# Fitting an antibody to a phage tail fiber

How do you grip a surface that is greasy in one place and charged in the next? That is the problem posed by this site on a tail fiber protein from Drexlerviridae. Its strands display aromatic rings among small polar groups, while the adjoining loops mix lysines with aspartates.

Here is the target: MRKLTRDEERFKSCLKKSKSKTIHLSTNGSQLFWYFKDVDQTGWHPETITDLIRDDLIQIRLMVGGGAGVAYYQGITWSK

And here is our starting antibody Fv: VH: EVQLQQSGAELVRPGALVKLSCKASGFTLTNSWVHWVKQRPEQGLELIGWIHIKLGLTIYDPKFQDKASITADTSSNTAYLQLSSLTSEDTAVYYCARTGGSRRWYWGQGTTLTVSS VL: DIKMTQSPSSMSASLGESVTITCKASRDIGVSLSWYQQKPWKSPKTLIYYTTDLADGVPSRFSGSGSGQDYSLTISSLESDDTATYYCLQDLGQIDTFGSGTKLELK

The predicted pose of the binder on its target:
Amino acid sequence: MRKLTRDEERFKSCLKKSKSKTIHLSTNGSQLFWYFKDVDQTGWHPETITDLIRDDLIQIRLMVGGGAGVAYYQGITWSK
Amino acid sequence: EVQLQQSGAELVRPGALVKLSCKASGFTLTNSWVHWVKQRPEQGLELIGWIHIKLGLTIYDPKFQDKASITADTSSNTAYLQLSSLTSEDTAVYYCARTGGSRRWYWGQGTTLTVSS
Amino acid sequence: DIKMTQSPSSMSASLGESVTITCKASRDIGVSLSWYQQKPWKSPKTLIYYTTDLADGVPSRFSGSGSGQDYSLTISSLESDDTATYYCLQDLGQIDTFGSGTKLELK
Repeated sequence: MRKLTRDEERFKSCLKKSKSKTIHLSTNGSQLFWYFKDVDQTGWHPETITDLIRDDLIQIRLMVGGGAGVAYYQGITWSK
Repeated sequence: EVQLQQSGAELVRPGALVKLSCKASGFTLTNSWVHWVKQRPEQGLELIGWIHIKLGLTIYDPKFQDKASITADTSSNTAYLQLSSLTSEDTAVYYCARTGGSRRWYWGQGTTLTVSS
Repeated sequence: DIKMTQSPSSMSASLGESVTITCKASRDIGVSLSWYQQKPWKSPKTLIYYTTDLADGVPSRFSGSGSGQDYSLTISSLESDDTATYYCLQDLGQIDTFGSGTKLELK
């Protein structure tokens, strides 16, 4: 397993705490952020999640919605 | 010790604009979700929208997209609800509510808005 | 957009009875369901969050249950203080939605 970045370690910790295992993607008009609604210190740039998926460190079971600035995904698990 | 203090009652004319405030004490709003909820007399609760202060993310129920503007000022630890083009349908109590990761809601005392022709 | 269907809209019950209020979500919302109590002229008060977790200071005669799309609030051993309107809320979606409310009165 590769060394995790600081943001990736924060994501791993937050995922462990999340009860819904549901992550959202939204824009503030300038940037896109991934976030959990049920975890403190939430918010990640898109690259953080994309890199974790690319390297098979997380898996997403179900995409619920999609569209500009409105999407969320259920069943997120850490692979190891 | 978490408290949300909302601004005082408002009596306004149709077509006016009003800005309601919700000031937090006992905690910092930065990593909070602040929700605004409308309740018309003898009616149920409706979400207007919410803001995540730190990320600047704002979400509105489509019914309020052209009516409401939600903002915040981290330096004053205060969230705001601005309502425009007021009509009698906007006469209601407006609540702010703060949540964090626990999803337990802490409610403000409410602000009564009366729109009188 | 997740719609919540709450029933009944109102009910009367006697002191000491047990009552159940239901909410049905338009889709699977998992644990993301909470219950609120509101008395006249007061802000809503959190009763239950994460479907089953009692908020601090809430009597154990309040209990929540459910999963998927079907959720219930049960109030056992009704007391006069339980006269209020009760709301469910889902917070799984980006837009949180309330049920329409259940007004509970004691006979």

All the structures and binding effects we discuss come from computer prediction, with nothing measured. Numbering runs sequentially along each chain. Binder residues carry VH or VL, and unprefixed residues belong to the target. Each trial makes several swaps in the incumbent, the best design so far, so they share its outcome.

## Around the K37 loop

Trial 1 combines VH G56V with VH R103P, and computed binding goes down. VH R103, in CDR-H3, lies against K37 and D38 and hydrogen-bonds to the K37 backbone; proline keeps none of this. Position VH 56 only grazes N28 either way. A new salt bridge from VH R98 to D40 apparently cannot compensate.

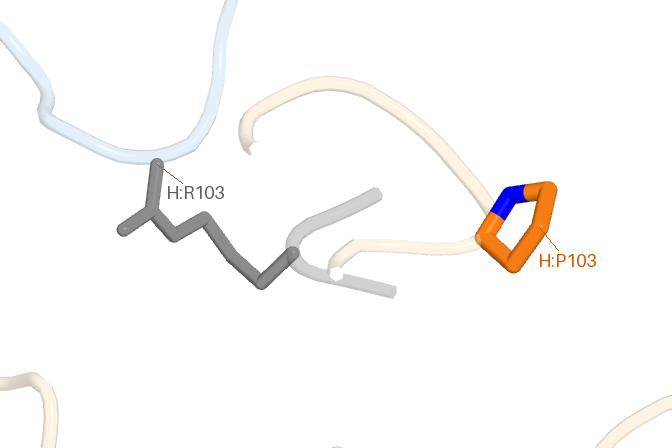
VH R103P, with the old binder laid onto the new pose and no target residue near enough to draw; close-ups show old side chains gray, new ones orange and target residues blue. Throughout, dashed lines are the polar contacts of just the one model drawn; the description keeps to bonds found in a majority of the models.

In trial 2, VH G101K and VL R27T are predicted to be very harmful. A lysine near D38 and D40 sounds attractive, yet it hardly reaches them, and the glycine's backbone hydrogen bond to D40 disappears. In CDR-L1, threonine gives up the arginine's contact with V64.

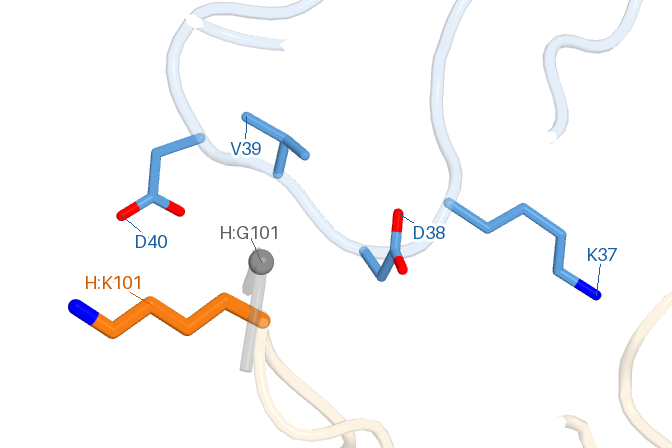
VH G101K beside target K37, D38, V39 and D40.

Trial 3 brings VL V31F, Q94H and D96Q, and predicted affinity is far lower. In the incumbent, VL V31 rests on K19, VL Q94 hydrogen-bonds to Y35 and the L25 backbone, and VL D96 pairs with K37. The variant cannot be placed reliably, so we cannot see what replaces these contacts.

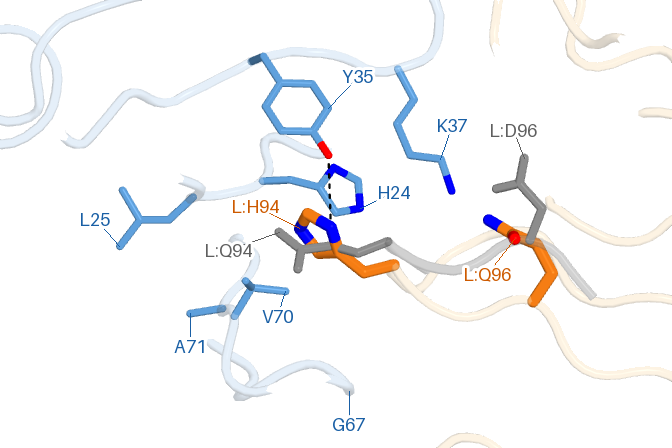
VL Q94H and D96Q with target residues including H24, L25, Y35 and K37.

## The Y35 face and its neighbors

With VH W33S and VH L57P, trial 4 is predicted to bind more weakly. The tryptophan covers Y35 and K37, whereas serine holds neither. The CDR-H2 leucine spans S26, T27, N28 and Y35, while proline meets just F33. Lost coverage of this face may be the cost.

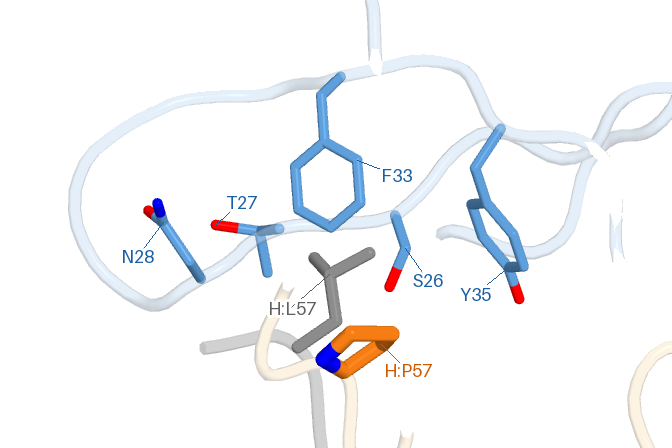
VH L57P near target S26, T27, N28, F33 and Y35.

Trial 5 tries VL S32T and VL D96N, which are predicted to destabilize the complex. Threonine, like serine, only brushes S20. The neutral asparagine surrenders the salt bridge to K37, so neither new side chain offers a firm contact in return.

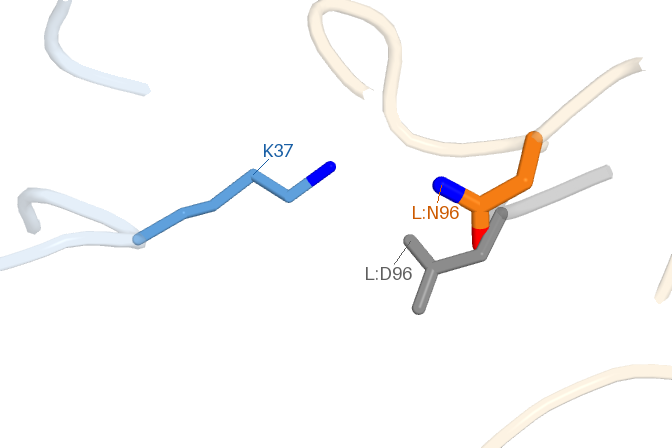
VL D96N beside target K37.

For trial 6, VH W33T plus VL R27Y, predicted affinity is lower. The tyrosine keeps V64, adds Y72 and hydrogen-bonds to Q74. But threonine abandons Y35 and K37, and VL Q94 slips off H24. A good-looking local fit does not settle the whole interface.

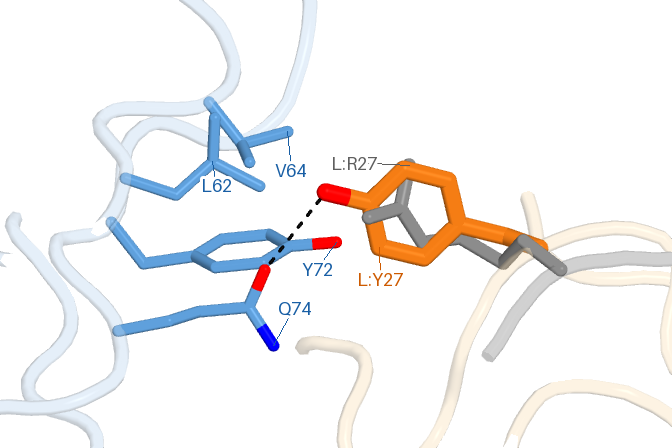
VL R27Y among target L62, V64, Y72 and Q74.

## The charged loops and the Y72 patch

Trial 7 pairs VH R103L with VL I95L and is predicted to be helpful. Leucine at VH 103 still lies against K37 and D38, without putting a positive charge beside the lysine. Relief of that repulsion is plausible, and unlike proline, leucine preserves the packing. VL 95 makes no lasting target contact before or after. Both swaps enter the incumbent.

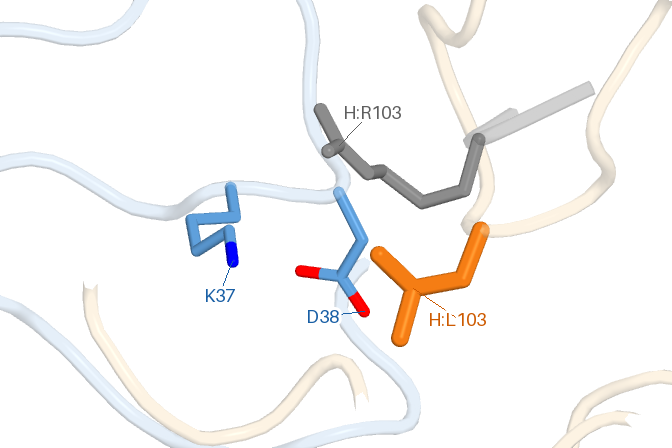
VH R103L beside target K37 and D38.

In trial 8, VL S32D and VL D96Q send computed binding up. The new CDR-L1 aspartate nestles against S20 and hydrogen-bonds to it, something neither serine nor threonine managed. Glutamine forfeits the VL 96 salt bridge to K37, which therefore looks dispensable in this setting. We carry both forward.

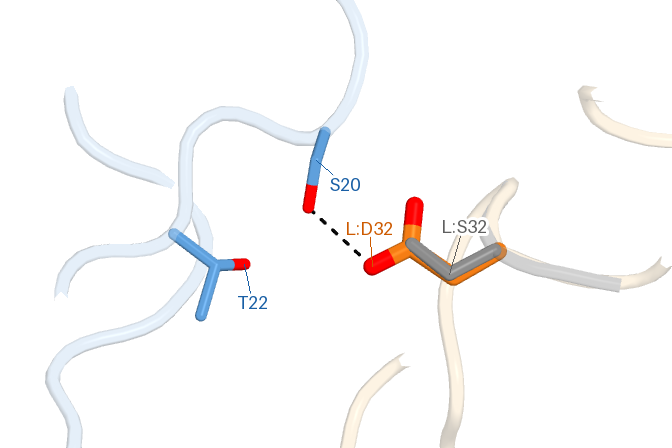
VL S32D near target S20 and T22.

Trial 9, VH L55H with VL L92S, is predicted to be harmful. The CDR-L3 leucine sits across T22, Y72 and Q74 and makes a backbone hydrogen bond to H24; serine merely skims them. Histidine retains F33 and gains a backbone bond to N28, but lets go of Y35 and T42. Both swaps sacrifice nonpolar coverage.

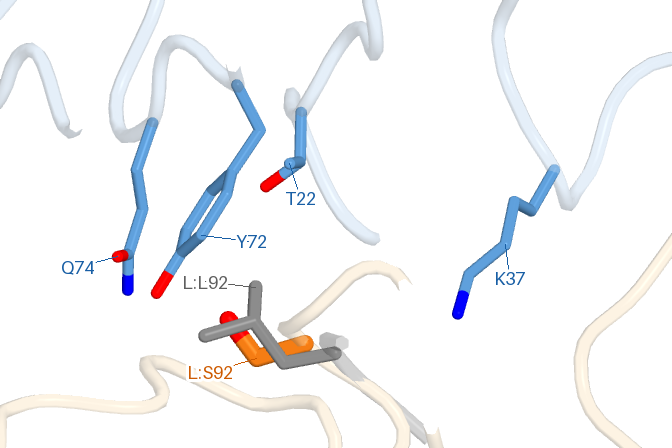
VL L92S with target T22, K37, Y72 and Q74.

VH L57V and VL R27K make up trial 10, and predicted affinity falls sharply. The shorter valine loses leucine's hold on S26, F33 and Y35. Lysine preserves arginine's charge but loses both V64 and the hydrogen bond to Y72. Even conservative swaps can change reach and geometry.

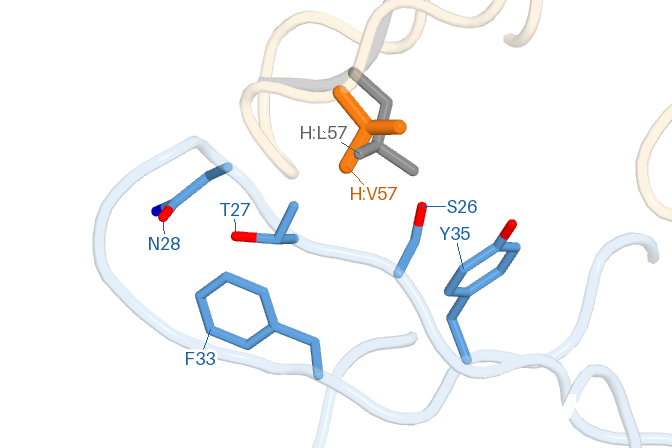
VH L57V near target S26, T27, N28, F33 and Y35.

Trial 11 combines VH L103R, VL Y50K and VL L92P, and is predicted to destabilize the complex severely. No dependable pose emerges, so we reason from the incumbent. Positive charges would arrive near K37 and K19, and the VL Y50 hydrogen bond to D38 would go. Proline, lacking an amide hydrogen, might also disrupt the backbone bond to H24.

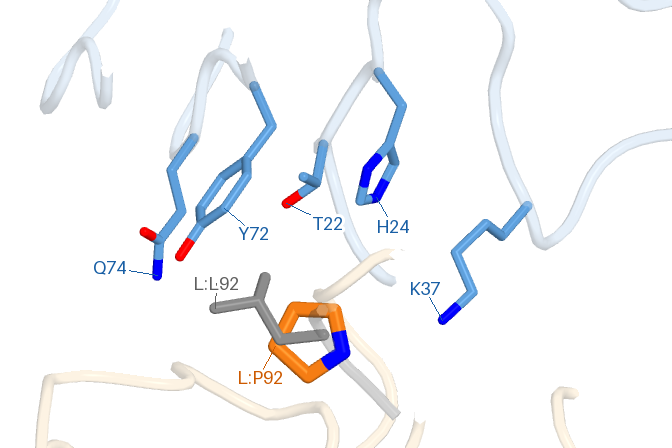
VL L92P, with the variant laid onto the earlier design's pose, near target T22, H24, K37, Y72 and Q74.

## CDR-L3 and the aromatic strands

With VH W33N, VL G93T and VL Q94E, trial 12 is predicted to bind more tightly. Threonine keeps the backbone bond to K37 and adds contact with Y72. Glutamate trades glutamine's hydrogen bond to S26 for one to Y35, and settles against H24 and Y35. Asparagine gives up the tryptophan's packing, but VH W50 now meets Y35. These contacts may supply the compensation that the earlier VH W33 replacements lacked. All three swaps join the incumbent.

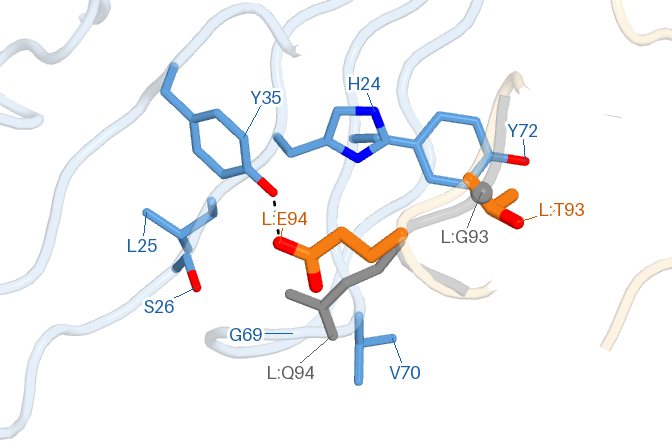
VL Q94E and G93T with target residues including H24, S26, Y35 and Y72.

Trial 13 introduces VH L55E and VL Y50I, and computed binding drops steeply. The pose is too uncertain to read. Glutamate would put a charge where leucine touches F33, Y35 and T42, and isoleucine has no hydroxyl to offer D38.

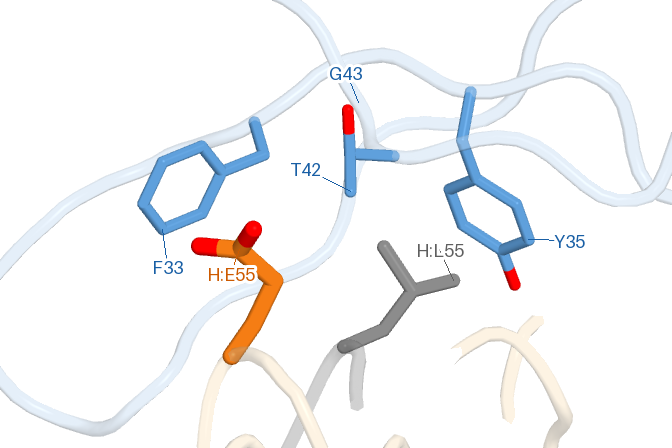
VH L55E near target F33, Y35, T42 and G43.

## The flanking loops and strand edges

In trial 14, VH G101S and VL D32N leave predicted affinity much lower, with no trustworthy pose. The old residues hydrogen-bond to D40 and S20, respectively. Perhaps even a small side chain disturbs the glycine's backbone geometry, or S20 prefers a charged partner; we cannot separate the two.

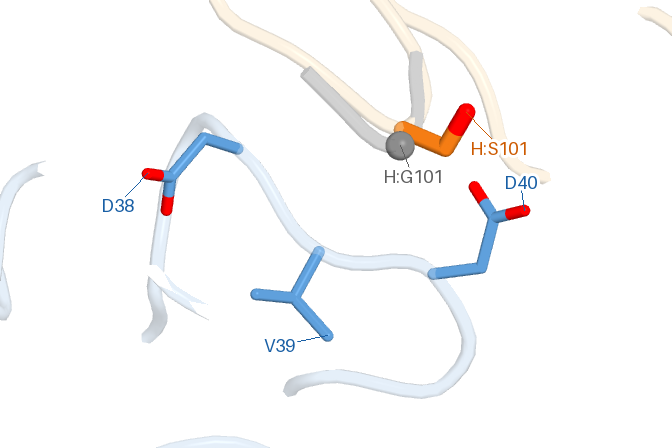
VH G101S beside target D38, V39 and D40.

Trial 15, VH L57W with VH G101V, is predicted to be strongly harmful. The model finds no convincing arrangement. Tryptophan may be too bulky for leucine's place against S26, F33 and Y35, and branched valine may hinder the backbone's approach to D40.

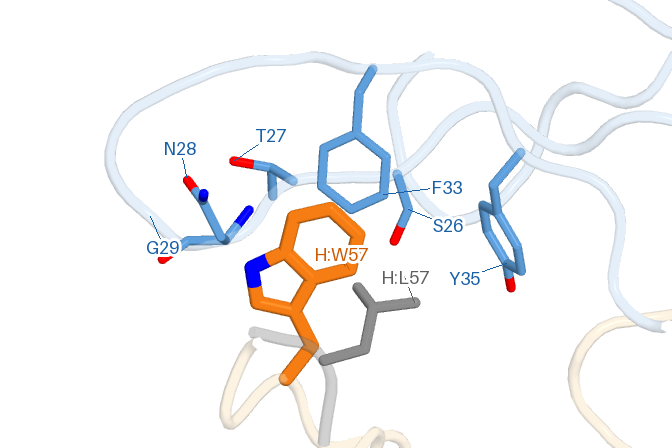
VH L57W, with the variant laid onto the earlier design's pose, near target S26, T27, N28, G29, F33 and Y35.

VL G30S and VL Y50H, in trial 16, are predicted to bind far more weakly. The glycine only brushes Q74, while the tyrosine lies along K19 and D38 and hydrogen-bonds to the latter. Histidine's shorter ring may not do both jobs, though the unresolved pose leaves that a guess.

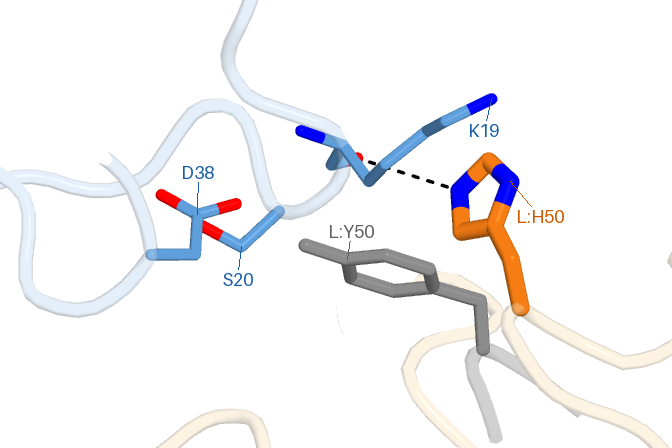
VL Y50H near target K19, S20 and D38.

Trial 17 joins VL R27K to VL L92S, and computed binding goes down. Lysine loses the hydrogen bond to Y72. Serine keeps the backbone bond to H24 and adds a bond to Q74, but leucine's packing is gone, and VL E94 no longer rests on H24 and Y35. The new polar contact seems an insufficient trade.

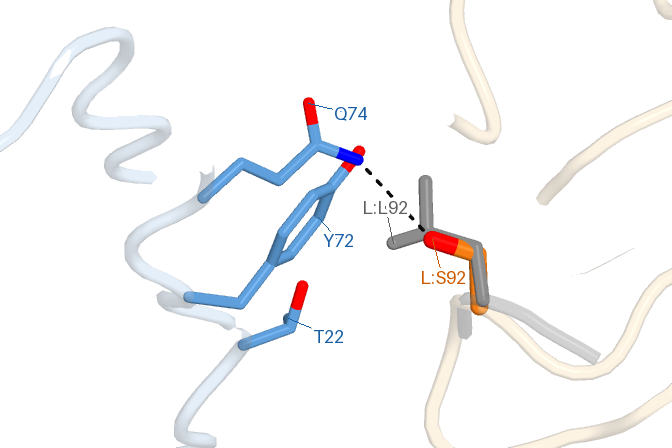
VL L92S near target T22, Y72 and Q74.

## What this surface asks for

The best design is the incumbent from trial 12, carrying VH W33N and R103L with VL S32D, G93T, Q94E, I95L and D96Q. Its interface is confidently modelled, and its predicted affinity is far higher than at the start.

Its sequence is: VH: EVQLQQSGAELVRPGALVKLSCKASGFTLTNSNVHWVKQRPEQGLELIGWIHIKLGLTIYDPKFQDKASITADTSSNTAYLQLSSLTSEDTAVYYCARTGGSLRWYWGQGTTLTVSS VL: DIKMTQSPSSMSASLGESVTITCKASRDIGVDLSWYQQKPWKSPKTLIYYTTDLADGVPSRFSGSGSGQDYSLTISSLESDDTATYYCLQDLTELQTFGSGTKLELK

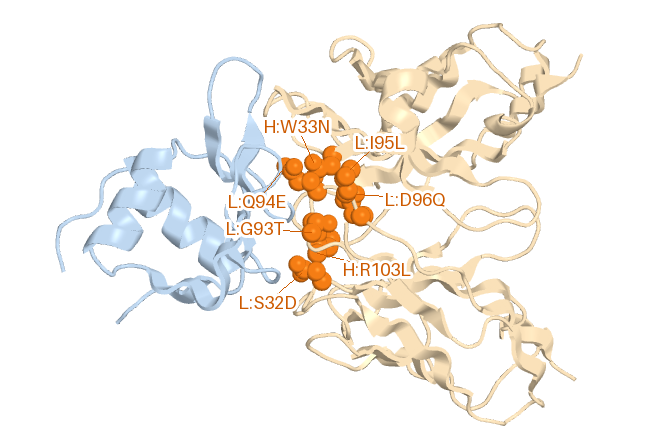
The whole final complex, target pale blue and binder pale orange, with side chains that differ from the start as orange spheres.

Remembering that no swap is tested alone, what do the predictions favor? First, nonpolar cover on the strands: leucines at VH 55 and 57 over F33 and Y35, backed by VH W50, and leucine at VL 92 across T22, Y72 and Q74. Beside these, they favor threonine at VL 93 against Y72, arginine at VL 27 bonding to it, and glutamate at VL 94 bonding to Y35.

Second, they favor acidic partners for the basic and polar edges: VL D28 for R61, VL D53 for K19, VL D91 for K37 and VL D32 for S20. Around D38 and D40, they favor tyrosine at VL 50, an uncharged leucine at VH 103 and glycine at VH 101.

They argue against adding positive charge beside K19 or K37, giving VH 101 a side chain, replacing the tyrosine at VL 50, and making the strand-facing leucines shorter, bulkier or polar.